Engineer: The target is a DUF5069 domain-containing protein from Nitrospinaceae.

Target sequence: MQVLDLTKEYPRSPKDSMCGLVHIPRMIDKARAFREHKLGEYIFPCPLDKLVLNFMRVDEIEFADKAYALSETAFAEWLEDTLKIKSAAEKEFINRQILGRKPDNEDRLKYFVDIRNRIDPSRTDIITWVGLLDLEEGH

Starting binder sequence: MSSEERRRERIKEVLLRQLRKVKRKEGLEKDFIIEVLAAFAVDAGLTEEEVEEVFEEAGASEEDREKFWRAFRIAEAIGAENYYLLLPPLK

Analyst: All structures and binding outcomes here are computed predictions, not measurements.

Engineer: The first step is L86→Q, in the binder's helix 5. What happens?

Analyst: The modelled interface improves, and Q86 is carried forward. Leucine and glutamine both hydrogen-bond to target R108 through their backbone, so the contacts don't explain the gain. A polar side chain may simply suit a position where leucine has no hydrophobic partner.

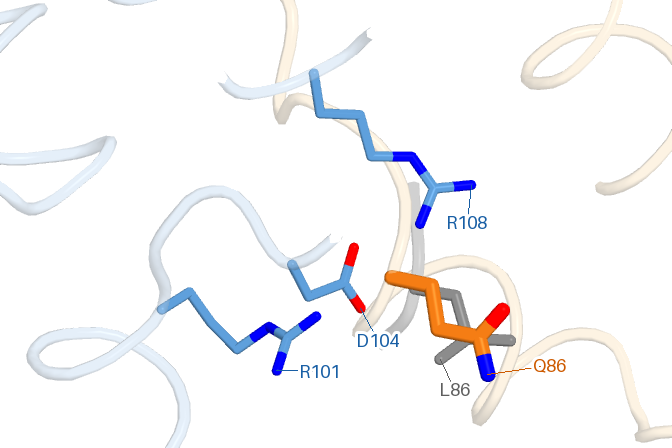
L86→Q near target R101, D104 and R108, with the old side chain gray, the new one orange and target residues blue. The close-ups each come from a single predicted structure, whose polar contacts are dashed; the text follows the consensus of the predictions, so the two can differ.

Engineer: What about R10→Y in helix 1 with P89→K in the tail loop?

Analyst: Computed binding goes down, so neither stays. Y10 keeps arginine's contacts with target F34, F44 and I61 and adds P45 and E60. K89 forms a salt bridge with target E136 but leaves L48, which proline touched. Losing that contact and proline's rigidity may outweigh the additions, though the substitutions aren't tested separately.

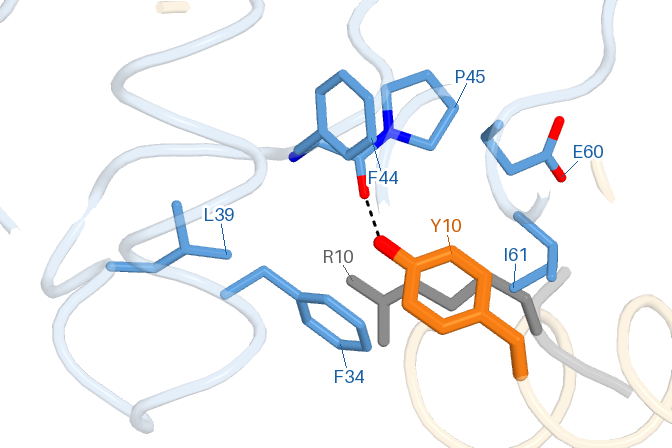
R10→Y among target F34, F44, P45, E60 and I61.

Engineer: And F40→W, in helix 2?

Analyst: Predicted affinity is about the same, and F40 stays. Phenylalanine lies against target C46, P47 and K50, while tryptophan shifts to I43 and P45 and hydrogen-bonds to the P45 backbone. The larger ring seems to trade one set of contacts for another.

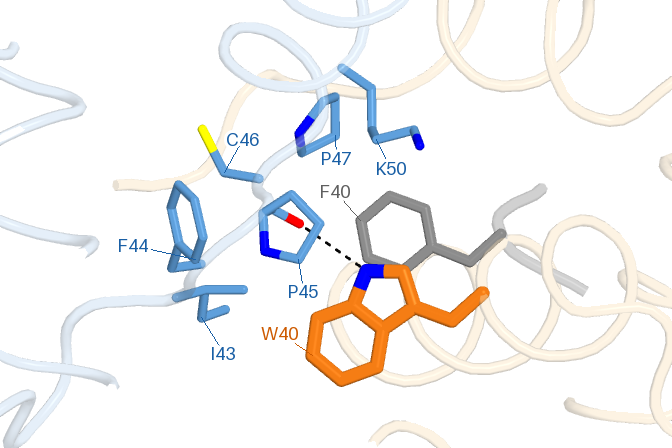
F40→W beside target I43, P45, C46, P47 and K50.

Engineer: Next come S3→A and Q18→N in helix 1, with P88→V in the tail.

Analyst: That is a predicted gain, and all three enter the best design so far. A3 gives up serine's hydrogen bond to target D59. The shorter N18 exchanges contact with target I43 for a hydrogen bond to the F44 backbone. V88 still rests against target R108 and W129, though no longer Y111. The new bond could help, but no substitution can be credited alone.

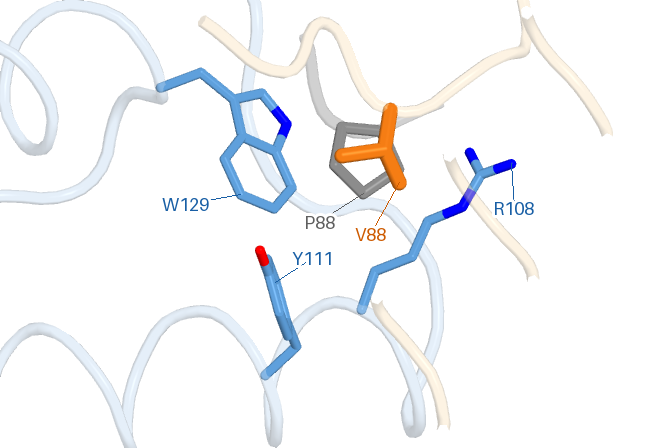
P88→V near target R108, Y111 and W129.

Engineer: How does Y84→F in helix 5 fare?

Analyst: It is predicted to be harmful, so tyrosine remains. Y84 touches target P47 and K50, and its backbone hydrogen-bonds to R101. Phenylalanine keeps only K50. Since the two differ by just a hydroxyl, that group may help seat the ring and the backbone with it.

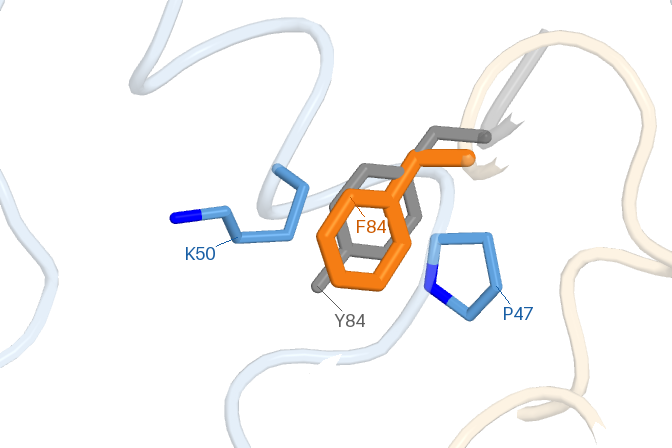
Y84→F beside target P47 and K50.

Engineer: What does D43→F do in helix 2?

Analyst: Computed binding holds steady, and the substitution is not adopted. Aspartate's salt bridge with target K50 gives way to a ring lying against K50 and N54. Lysine offers a hydrocarbon stem as well as a charge, which may make this an even exchange.

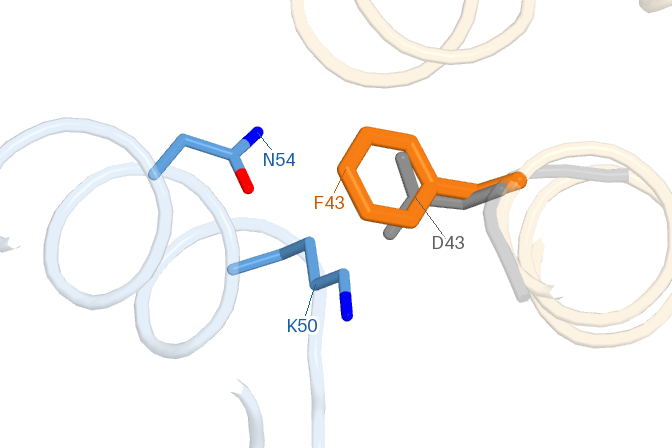
D43→F next to target K50 and N54.

Engineer: Take L85→I in helix 5 together with K91→F at the tail's end.

Analyst: The modelled interface deteriorates sharply, and both are dropped. I85 gains a backbone hydrogen bond to target R101 but loses leucine's contact with L51. F91 keeps the bond to target K30 and touches I43, but loses E41, Y42 and the backbone pairing with I43. Either a poorer hydrophobic fit at 85 or a displaced tail could be responsible.

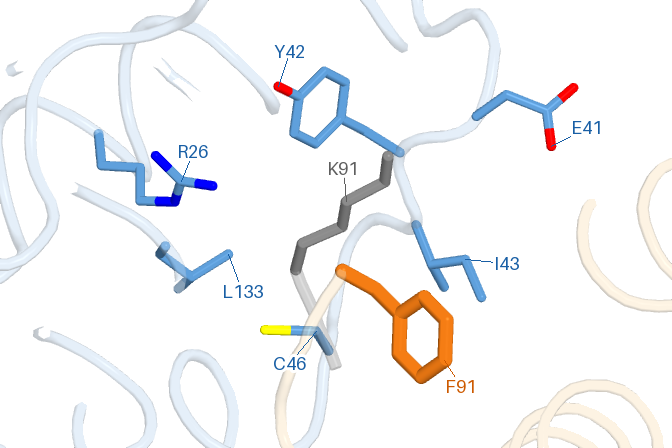
K91→F near target R26, E41, Y42 and I43.

Engineer: Suppose we combine N18→L and D43→A.

Analyst: The pair is predicted to be harmless, with no gain to carry forward. L18 loses the hydrogen bond to target F44 and only grazes I43, while A43 loses the salt bridge and hardly reaches target K50. Neither polar contact looks essential, although binder K21 and I33 now touch target I43 and may compensate.

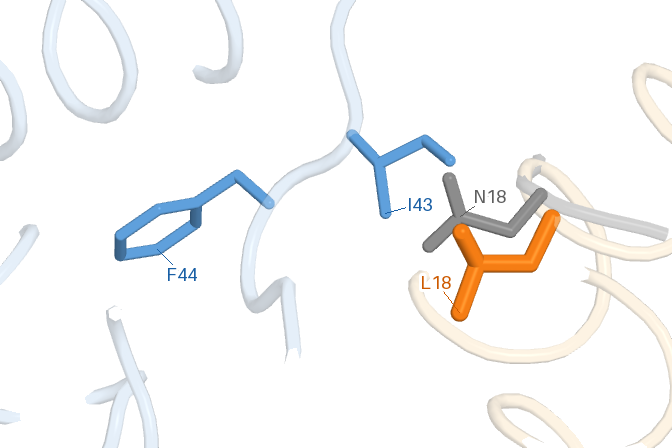
N18→L beside target I43 and F44.

Engineer: Now R10→F, with E29→D and F32→N in helix 2?

Analyst: Predicted affinity is essentially unchanged, so the best design so far stands. R10 has a salt bridge with target D65 but sits near the positive R35. F10 exchanges these for contact with target F34, F44 and E60, keeping I61. D29 hydrogen-bonds to target Y111 where glutamate leaned on it, and N32 loses most of the ring's contact with R108 and Y111. Gains and losses may cancel.

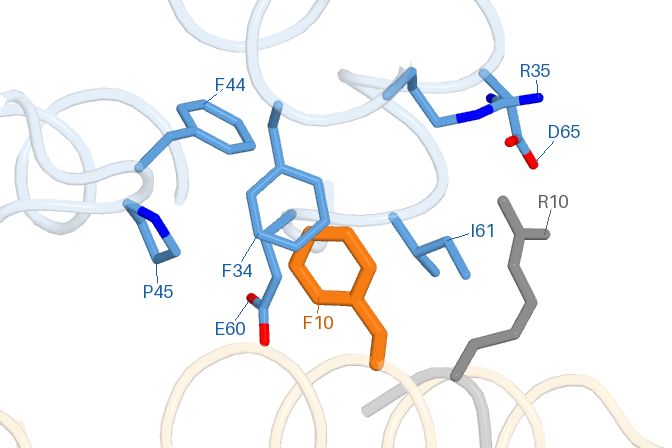
R10→F among target F34, R35, F44, E60, I61 and D65.

Engineer: What if F32→N comes with R17→E in helix 1 and E81→R in helix 5?

Analyst: The result is a large predicted loss, and none is kept. E17 loses arginine's hydrogen bonds and contacts with target F34 and H37. R81 still touches target N54, but cannot pair with R57 as glutamate did. N32 again just brushes target Y111. Since the previous combination tolerates N32, the charge reversals are the likelier cause.

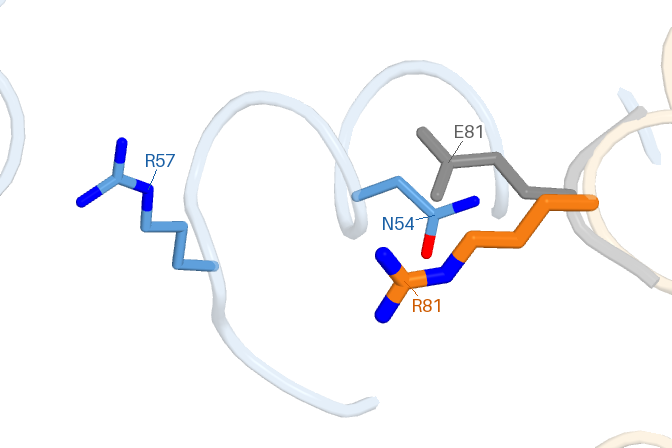
E81→R near target N54 and R57.

Engineer: How about K91→E alone?

Analyst: Computed binding stays level, and lysine is retained. E91 keeps target Y42 and the backbone bond to K30, and adds one to R26. It loses target E41 and the pairing with I43, and approaches the negative E136 and E137. Either charge appears acceptable at this end of the binder.

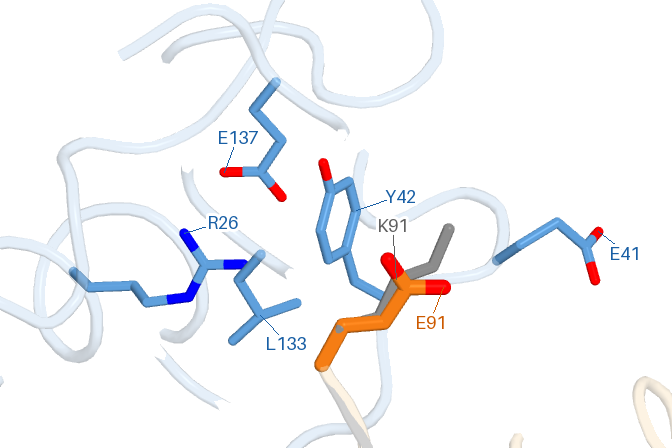
K91→E near target R26, E41, Y42 and E137.

Engineer: Then R24→K in helix 1, L28→Q in helix 2 and L90→E in the tail?

Analyst: Predicted affinity is much lower, so all are discarded. K24 loses arginine's salt bridge with target E41. Q28 hydrogen-bonds to the target's D107 backbone but gives up leucine's contact with Y111. E90 presses a charge against target I43, where leucine made only light contact. Each is a plausible cost, and this step cannot separate them.

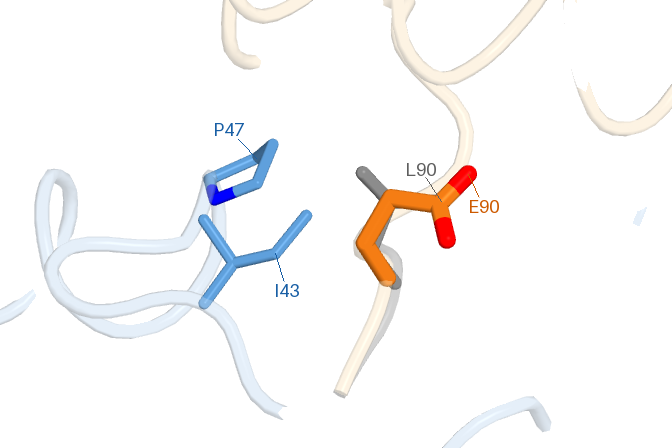
L90→E beside target I43 and P47.

Engineer: What comes of R10→E and K21→M, both in helix 1?

Analyst: Computed binding goes up, and both join the best design so far. E10 turns the repulsion from target R35 into a salt bridge, although it leaves I61 and now faces a like charge in D65. M21 replaces lysine's hydrogen bonds to the target's G40 and Y42 backbone with contact along E41 and I43. Charge pairing, hydrophobic contact or both may account for the gain.

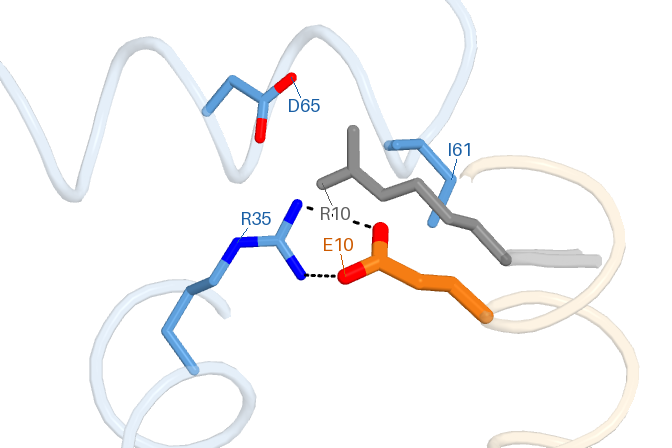
R10→E near target R35, I61 and D65.

Engineer: And L87→E, in the tail?

Analyst: The modelled interface deteriorates, so leucine stays. Both residues hydrogen-bond to target R101 through the backbone, and glutamate adds no salt bridge. Elsewhere, binder I11 loses target I61 and binder E81 loses N54. The local contacts don't explain the loss.

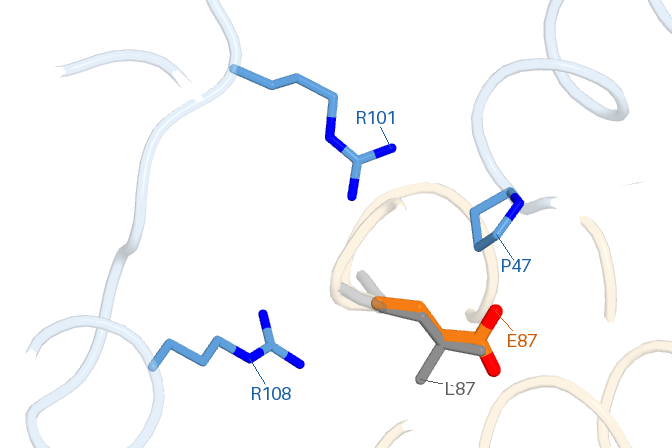
L87→E near target P47, R101 and R108.

Engineer: How does L87→G do alongside R17→Q?

Analyst: Together they are predicted to be harmful and are left out. Q17 moves from arginine's partners, target L39 and G40, to F34 and H37, and binder E10 loses its salt bridge with target R35. G87 keeps the backbone bond to target R101. Leucine may help shape the tail, which would fit both replacements, but Q17 could also be responsible here.

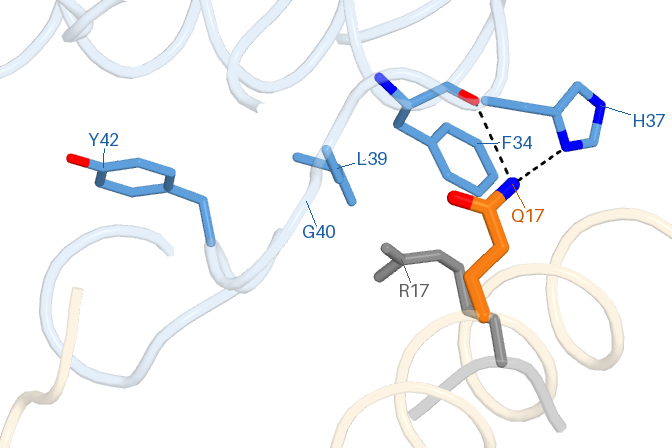
R17→Q among target F34, H37, L39 and G40.

Engineer: Consider I33→F in helix 2, with V88→F and P89→L in the tail.

Analyst: Computed binding goes down steeply, and none is retained. F33 touches target I43 as isoleucine did, and F88 adds Y111. L89 keeps target L48 but exchanges R101 and W129 for L133. Binder M21 and L90 lose target I43, and binder Y84 loses its bond to R101. Added bulk or the missing proline may unseat the tail.

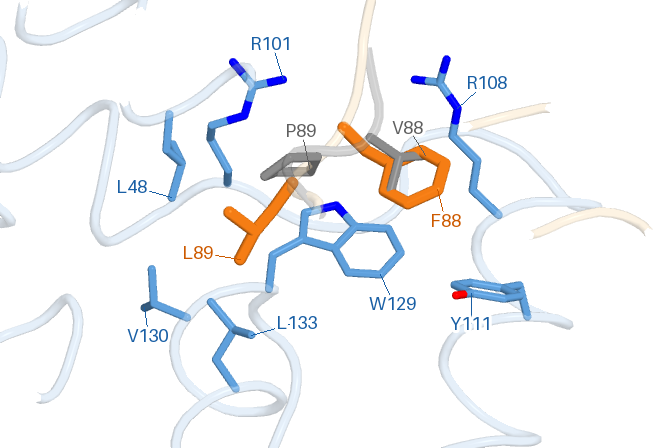
V88→F and P89→L near target L48, R101, R108, Y111, W129 and L133.

Engineer: What is the effect of D43→W?

Analyst: There is a predicted loss, so aspartate remains. Tryptophan replaces the salt bridge by lying against target K50 and N54, while binder R7 and I11 lose target I61. Phenylalanine and alanine were tolerated in an earlier design, so the missing charge is an unlikely explanation by itself. The larger ring may nudge the binder out of position.

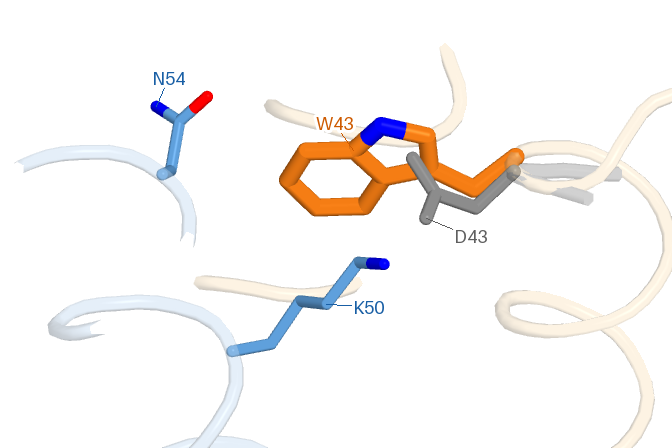
D43→W beside target K50 and N54.

Engineer: And F32→Y?

Analyst: The modelled interface is about as good as before, and F32 stays. Tyrosine keeps the contacts with target R108 and Y111 and adds a hydrogen bond to the R108 backbone. That bond may only repay the cost of taking the hydroxyl out of water.

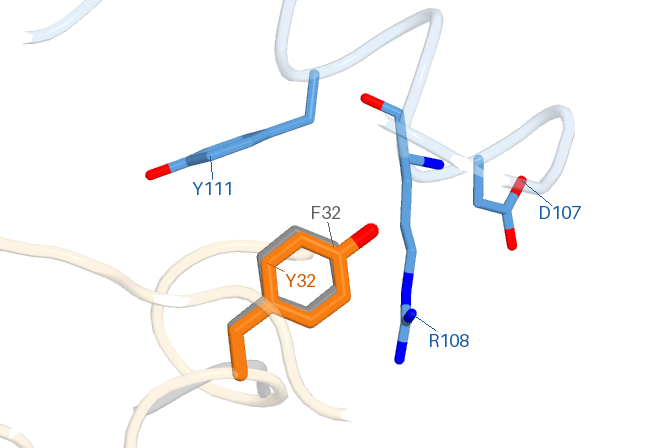
F32→Y near target D107, R108 and Y111.

Engineer: Which design is best overall?

Analyst: The one carrying S3→A, R10→E, Q18→N, K21→M, L86→Q and P88→V. Its predicted binding is far better than at the start, and its interface is modelled with confidence.

Final binder sequence: MSAEERRREEIKEVLLRNLRMVKRKEGLEKDFIIEVLAAFAVDAGLTEEEVEEVFEEAGASEEDREKFWRAFRIAEAIGAENYYLQLVPLK

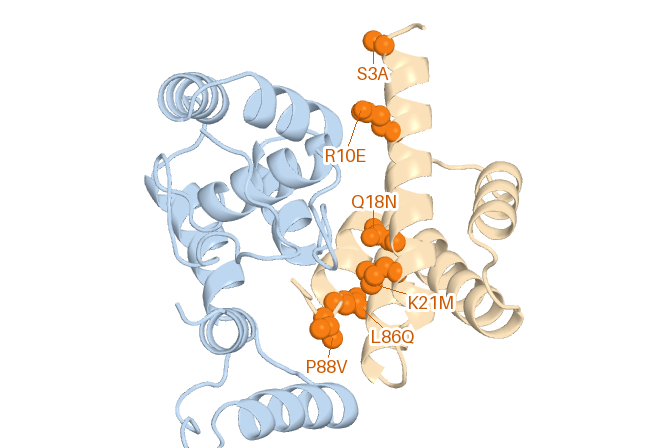
The final complex, with the target pale blue, the binder pale orange and side chains that differ from the start as orange spheres.

Engineer: So what does this target want from a binder?

Analyst: The predictions favor a closely fitted helix 5 and tail. Binder 84 prefers tyrosine against target P47 and K50, 86 prefers glutamine to leucine, and 87 does best as leucine, with the backbone along this stretch bonding to target R101 and R108. Combined substitutions also point, less certainly, to leucine at 85 against target L51, and compact valine and proline at 88 and 89 against W129.

On helix 1, they favor glutamate at 10 facing target R35 together with methionine at 21 against I43, and arginines at 17 and 24 reaching the target's L39 to E41 loop. Helix 2 supplies hydrophobic contact, with binder L28 and F32 on target Y111 and V36 and F40 on P47 and P45. Positions 32, 40, 43 and 91 allow some variation without predicted gain.

Avoid phenylalanine at binder 84, glutamate at 87 and tryptophan at 43. Be wary of replacing P89, reversing the charges at 17 and 81, or making 28 and 90 polar, though those warnings come only from combined substitutions.